The target is a BrnT family toxin from Pseudomonadota, or possibly just one domain of it. The binder is a nanobody of 126 residues.

Target sequence: MDNYLYNHSMRSTFTLTWDEAKRQKTINDRGIDFSDAAIVFAGPTFEFEDVRQHYGECRLICFGLLAGRMVAIGYVQRGEKRHIFSMRKANEREITRYQEQLG

Starting nanobody: QVQLVESGGGLVQAGGSLRLSCAVSGRTFSLNAIGWFRQAPGKEREFVAGIGRITGSTYVADSAKGRFTISRDNAKNSVYLQMDSLKPEDTALYYCAASSIVTNGGRIRKSAVDYWGQGTQVTVSS

In silico complex, binder last:
């Protein structure tokens, strides 16, 4: 677990989970694999809680980098597990707004 | 409103330890990071350590790595900074800080701080 985010400044342990059908659909529709979220989480990130509504779990939106491209990851923290429910390219407005915070 | 109340500061000899506490109260549902900044005389306020409120992930500044540990107690709505192997250079006013935004798993950018505590003085004598 520590191998995902081993960094002297950052310390985090977690396992990724997802709905496999949703992972496959996201690969097919967007060319993005939920399993690559581990790479994103190990790099520079900017994240906040989605407080628009709560259905019994805290939803987090994480912006980070995958192969030099900004992506947005929607996930839920479940103990030591991060359940990925969405992963997509950041749009131009998000890139403009957040790119300096990822540096 | 969110209120942050620090405690645990004081005078300690070099090589000693202190534990700072930050009690968090009020409407915390939008907060995603809680942590510590410090300000030495004549210097700008700098980040020391932070913790993601939901994830528990932490981030410790390079100047404090290996010496300072941040932790939380959700039952008491409190965050702690354990400071070991203290040096005179650690002398500063220590502020609890809270933000809706977490960077790098636990870091808080100073410009993104939503709430500051009043500060607690840490003085490390040689």

The site centres on a strand running from target Phe46 to Glu49, with Leu60, Tyr75, Gln77 and Arg82 on other strands. Loops contribute His8 to Ser12, Gly43 to Thr45, Val51 and Cys58, and a helix adds Glu100 and Gln101.

Residues are numbered sequentially along each chain, not by an antibody scheme. All structures and binding outcomes here are computed, and none is measured. Each round changes nanobody residues in the reference, the best design so far.

## Round 1

The Leu31Asn + Asn104Gly + Arg109Lys variant is predicted to bind far more weakly than the reference. In the reference, CDR3 residue Asn104 hydrogen-bonds with target Thr45 through both backbone and side chain. Arg109, also in CDR3, bonds to the backbone of target Gln101, while Leu31 in CDR1 only grazes target Glu49.

The variant cannot be placed reliably, so its contacts are unknown. Glycine removes a bonding side chain and loosens the backbone, making it a plausible culprit.

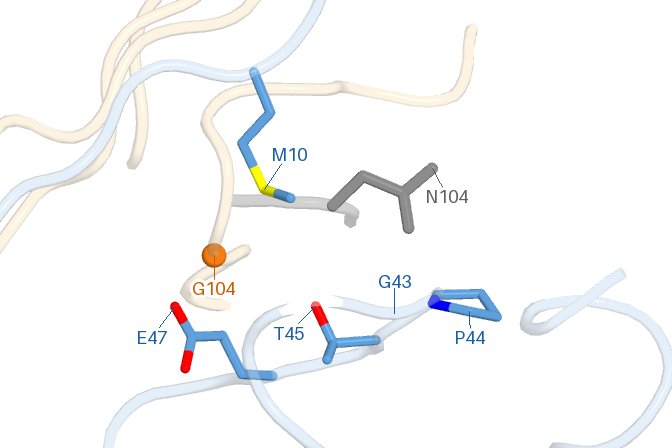
Asn104Gly, laid onto the earlier pose near target Gly43, Pro44 and Thr45, with the old side chain gray, the new one orange and target residues blue. Each close-up shows one of several predicted models, with close polar atoms joined by dashes; the text counts only contacts that most of the models share.

## Round 2

With Phe29Tyr + Arg53Lys, predicted affinity falls. Arg53 in CDR2 forms a salt bridge with target Glu49, whereas Lys53 finds no lasting partner. Lysine keeps the charge but lacks arginine's reach and broad bonding group, which may explain the loss. In CDR1, Tyr29 keeps the faint contact Phe29 has with target Glu49 but loses the one with Val51.

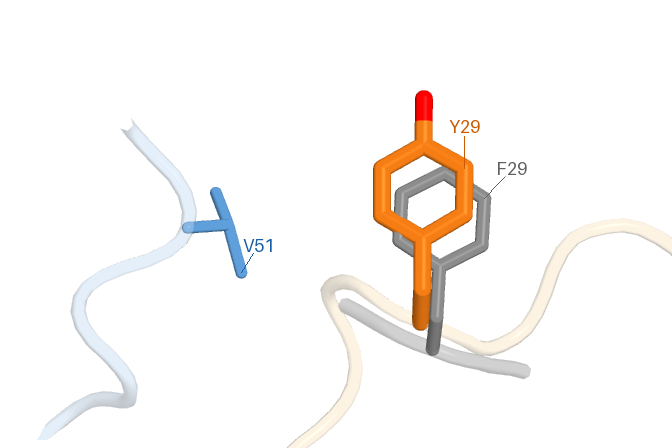
Phe29Tyr beside target Val51.

## Round 3

Tyr59Trp + Gly105Thr makes the nanobody a much weaker binder in the prediction. Tyr59 in CDR2 rests against target Ser9 and Met10, and Gly105 in CDR3 skims target Met10 and Thr45. No dependable pose emerges for the variant. Both changes add bulk near Met10, so crowding is one possible cause.

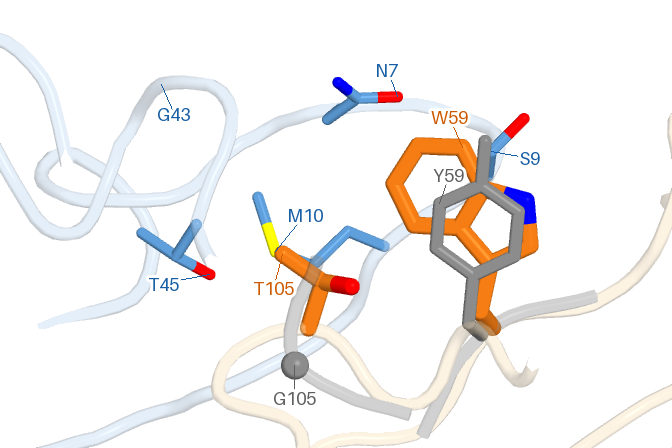
Tyr59Trp + Gly105Thr, laid onto the earlier pose near target Ser9, Met10 and Thr45.

## Round 4

Ser30Met + Ser57Arg + Arg109Tyr gives a far worse predicted binder. In the reference, Ser57 in CDR2 hydrogen-bonds to target Ser12 and Arg82, Arg109 holds target Gln101, and Ser30 in CDR1 brushes target Val51. The variant's placement is uncertain. Arg57 would bring a long, positive side chain up to target Arg82, and Tyr109 may not reproduce the bond to the Gln101 backbone.

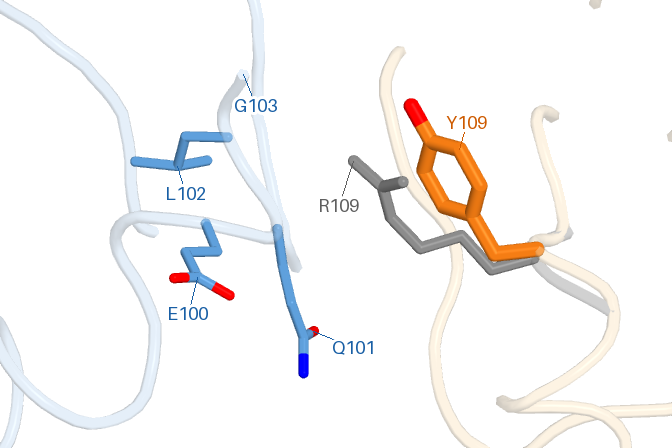
Arg109Tyr, laid onto the earlier pose near target Glu100 and Gln101.

## Round 5

The modelled binding of Tyr59Asp + Ile101Leu falls far short of the reference. Aspartate replaces the ring lying against target Ser9 and Met10 with a short, charged group. Leucine reshapes the CDR3 side chain that meets target Phe46 but keeps it hydrophobic. Without a trustworthy pose, the more drastic change at 59 is only a suspect.

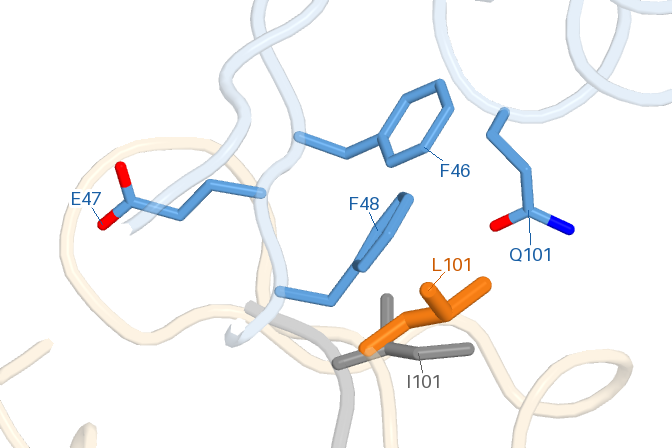
Ile101Leu near target Phe46, Phe48 and Gln101.

## Round 6

As a result of Thr55Leu + Arg109Leu, expected affinity drops sharply. In the reference, Thr55 in CDR2 sits against target Gln77, and Arg109 bonds to target Gln101. The variant has no clear binding position. Both changes put a purely hydrophobic side chain beside a polar partner, and leucine's side chain cannot donate a hydrogen bond.

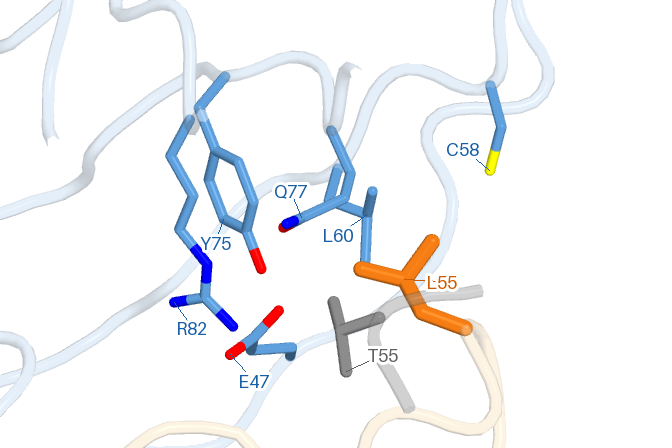
Thr55Leu near target Leu60, Tyr75 and Gln77.

## Round 7

Thr58Ser + Ile101Thr + Gly105Tyr is predicted to make the nanobody bind much worse. Thr58 in CDR2 pairs its backbone with that of target Arg11, something serine could also do in principle. Thr101 offers less hydrophobic surface to target Phe46, and Tyr105 puts a large ring where there was no side chain. The complex is too uncertain to show which matters.

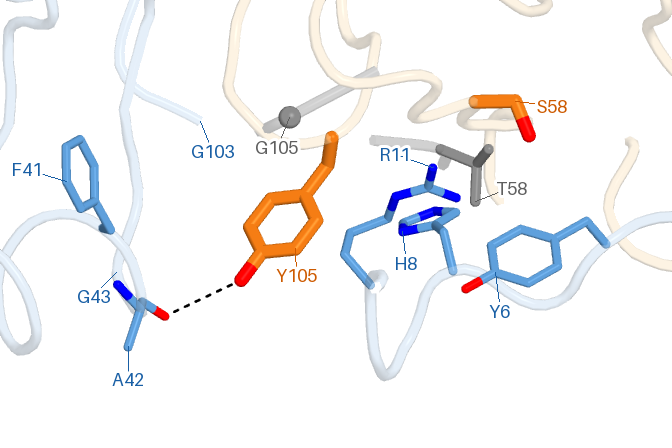
Gly105Tyr + Thr58Ser near target His8, Arg11, Phe41 and Gly43.

## Round 8

Ile101Tyr + Thr103Phe yields a better predicted binder, which becomes the reference. Both original CDR3 residues lean on target Phe46. Now Tyr101 lies against target Phe48, while Phe103 covers Phe46 and reaches target Gln101. Nanobody Arg109 also gains a hydrogen bond to the Gln101 side chain.

Aromatic rings offer broad surfaces for burying exposed phenylalanines, a likely reason for the gain, though the credit belongs to the pair.

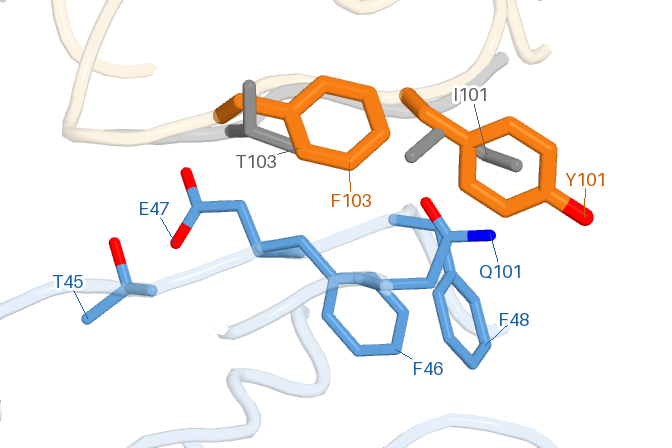
Thr103Phe + Ile101Tyr beside target Phe46, Phe48 and Gln101.

## Round 9

The Thr55Ile + Tyr59Asn variant is computed to underperform the reference by a wide margin. Ile55 contacts target Tyr75 and Gln77, as Thr55 does in the reference. Asn59, however, loses hold of target Ser9 and Met10. Nanobody Ser57 also loses its bonds to target Ser12 and Arg82, and Thr58 its pairing with target Arg11. This suggests that the tyrosine helps seat its CDR2 neighbours.

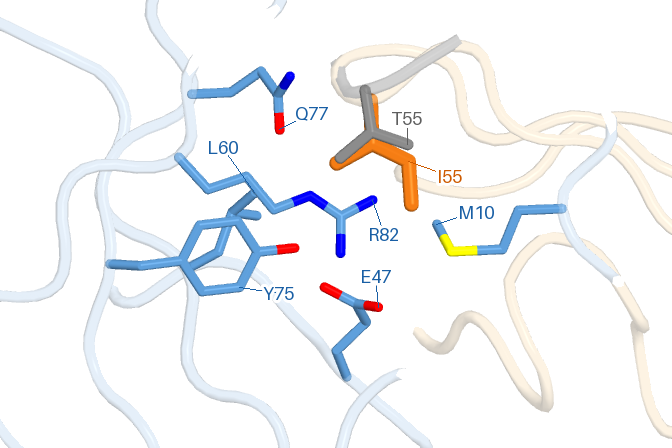
Thr55Ile near target Leu60, Tyr75 and Gln77.

## Round 10

After Tyr59Ala + Ser100Gly + Phe103Val, much of the predicted affinity is lost. Ala59 no longer reaches the target, and the bonds from nanobody Ser57, Thr58 and Val60 to target Ser12, Arg11 and Ser9, respectively, disappear. Val103 keeps target Phe46 but loses Gln101. In CDR3, Gly100 grazes target Glu47 and Phe48 just as serine does. Removing the rings probably weakens both sides of the interface.

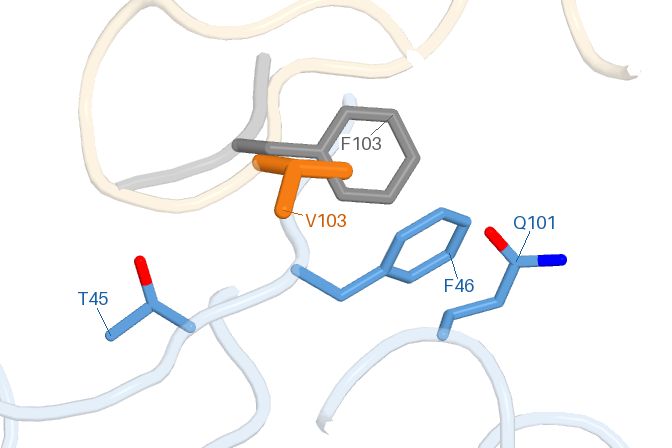
Phe103Val near target Thr45, Phe46 and Gln101.

## Round 11

Asn32Gln + Asn104Ala leaves the nanobody binding far worse in the model, with no credible pose. Asn32 in CDR1 only lightly contacts target Phe48, Glu49 and Leu60, and glutamine lengthens it. Alanine, like glycine in round 1, removes the amide with which Asn104 bonds to the backbone of target Thr45. The shared loss suggests that this amide matters, although neither round isolates it.

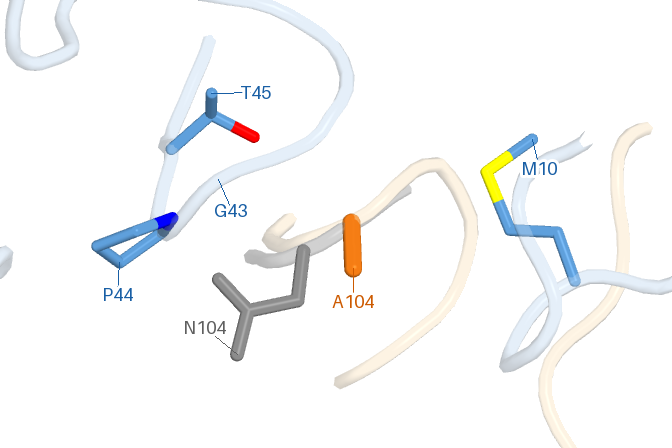
Asn104Ala near target Gly43, Pro44 and Thr45.

## Round 12

Ser30Ala + Val102Leu gives a better predicted binder and is carried forward. Leu102 in CDR3 keeps valine's backbone pairing and side-chain contact with target Glu47. Ala30, like serine, only brushes target Glu49 and Val51.

The differences lie elsewhere: nanobody Phe29 settles against target Val51, Thr58 adds a bond to the backbone of target Arg11, and Ser57 loses its bond to target Ser12. A subtle reseating may be responsible, since the changed residues' own contacts do not explain the gain.

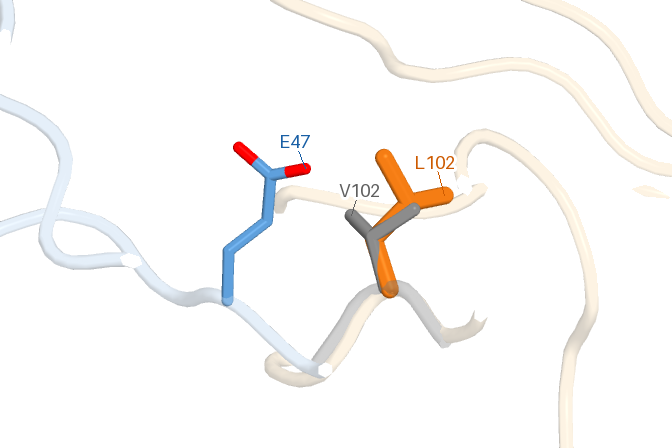
Val102Leu beside target Glu47.

## Round 13

The Phe29Gln + Ser100Arg + Arg109Lys variant outperforms the reference in predicted binding and replaces it. Gln29 gives up the contact with target Val51. Arg100 touches target Glu47 and Phe48 as lightly as serine does, though its charge may suit this acidic strand. Lys109 bonds to the backbone of target Gln101, which Arg109 by now only skims, and nanobody Tyr101 adds contact with target Phe46.

Arg109Lys also appears in round 1, so that loss probably reflects its companion changes or the earlier background.

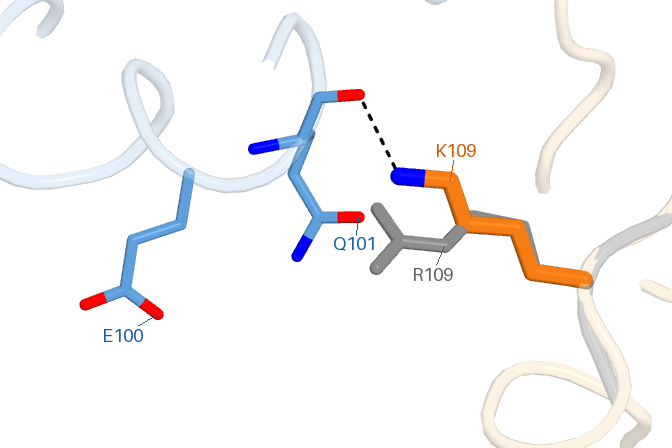
Arg109Lys beside target Glu100 and Gln101.

## Round 14

With Asn32Pro + Ala33Val + Arg100Asp, computed affinity falls steeply. In this reference, Asn32 bonds to the backbone of target Glu47. Proline loses that bond and constrains CDR1. Position 33 makes no lasting target contact as either residue. Asp100 brings a negative charge near target Glu47 and Glu49, where repulsion is plausible.

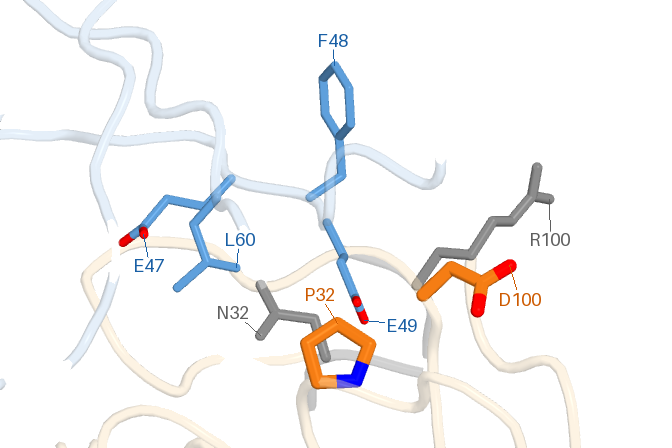
Asn32Pro + Arg100Asp near target Glu47, Phe48 and Glu49.

## Round 15

Thr55Gly + Tyr59Lys is expected to make the nanobody bind worse. Thr55 lies against target Tyr75 and Gln77, whereas glycine retains only a faint contact with Gln77. Lys59 fails to replace the tyrosine against target Ser9. The pose shifts, and nanobody Thr58 again loses its pairing with target Arg11, consistent with CDR2 depending on these side chains for support.

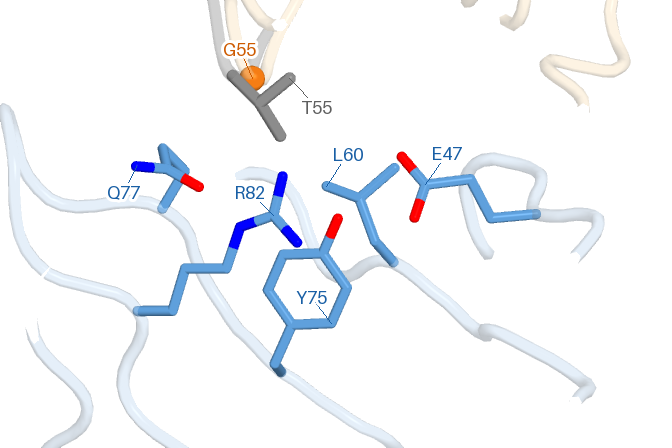
Thr55Gly near target Tyr75, Gln77 and Arg82.

## Round 16

Gln29Phe + Ser57Gly brings essentially no change in predicted binding, so the reference stays. Neither residue at 29 holds the target here. Ser57 now only skims target Met10, Arg11, Ser12 and Arg82, and glycine still brushes Ser12. With its earlier hydrogen bonds already gone, the serine apparently has little to lose.

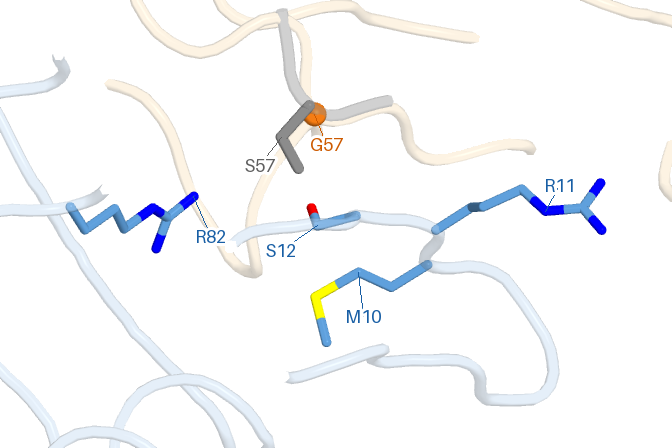
Ser57Gly near target Met10, Arg11, Ser12 and Arg82.

## Round 17

The modelled binding of Gln29Phe + Lys110Arg roughly parallels the reference, which is kept. This time Phe29 does rest against target Val51, while position 110 in CDR3 has no stable target contact with either side chain. The Val51 contact thus seems to add little: an extra contact need not improve a prediction.

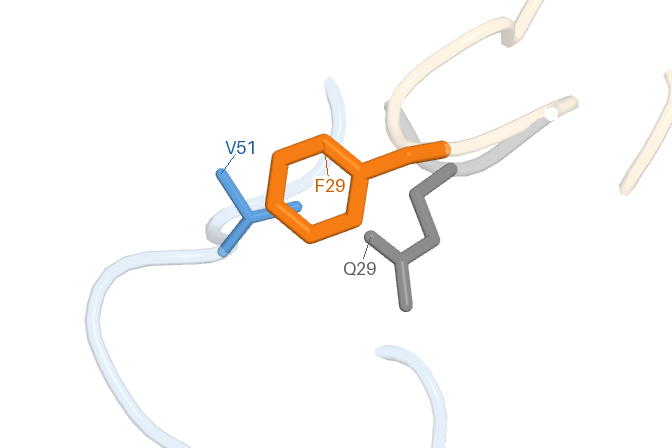
Gln29Phe beside target Val51.

## Round 18

As a result of Phe103Met + Gly105Lys, predicted affinity declines greatly. Met103 keeps target Phe46 but loses Gln101. Lys105 trades glycine's light contact with target Met10 and Thr45 for a bond to the backbone of target Phe41. Meanwhile, nanobody Thr58, Tyr59 and Lys109 lose their holds on target Arg11, Ser9 and Gln101, respectively. The added side chain may push the nanobody out of position, which would also fit the results with threonine and tyrosine at 105.

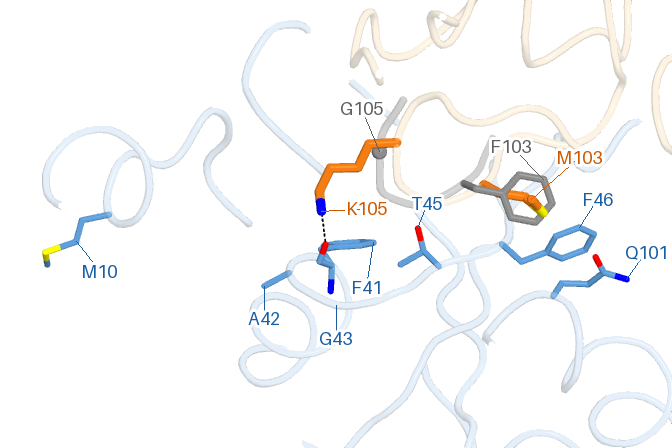
Phe103Met + Gly105Lys near target Phe41, Thr45, Phe46 and Gln101.

## The final design

The best design comes from round 13 and carries Phe29Gln + Ser30Ala + Ser100Arg + Ile101Tyr + Val102Leu + Thr103Phe + Arg109Lys. It is predicted to bind far better than the start, with a confidently modelled interface.

Final sequence: QVQLVESGGGLVQAGGSLRLSCAVSGRTQALNAIGWFRQAPGKEREFVAGIGRITGSTYVADSAKGRFTISRDNAKNSVYLQMDSLKPEDTALYYCAASRYLFNGGRIKKSAVDYWGQGTQVTVSS

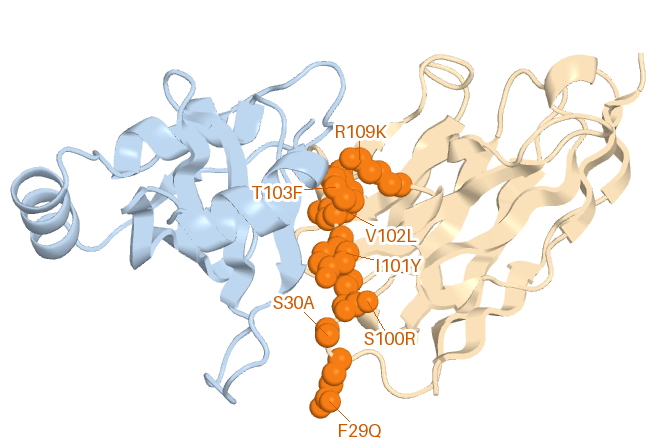
The whole final complex, with the target pale blue, the nanobody pale orange and side chains that differ from the start as orange spheres.

## What this target wants

Since changes always come in groups, each single-position preference is an inference. In CDR3, the predictions favor aromatic side chains at 101 and 103 to cover target Phe46 and Phe48. Leu102 pairs its backbone with target Glu47, Asn104 supplies an amide for target Thr45, and a long, positive donor at 109 reaches the backbone of target Gln101.

In CDR2, they favor Arg53 opposite target Glu49, hydrophobic Ile54 against target Cys58 and Leu60, and compact Thr55 against target Tyr75 and Gln77. Tyr59 rests on target Ser9 and appears to support the pairing of Thr58 with target Arg11. In CDR1, Ala30 bonds through its backbone to target Glu49, and Asn32 bonds to the backbone of target Glu47. Positions 29 and 110 look tolerant, as does glycine at 57.

The predictions argue against replacing Tyr59, Asn104 or Phe103, adding a side chain at 105, or placing a bulky positive residue at 57. They also disfavor a negative charge at 100, beside the target's acidic strand.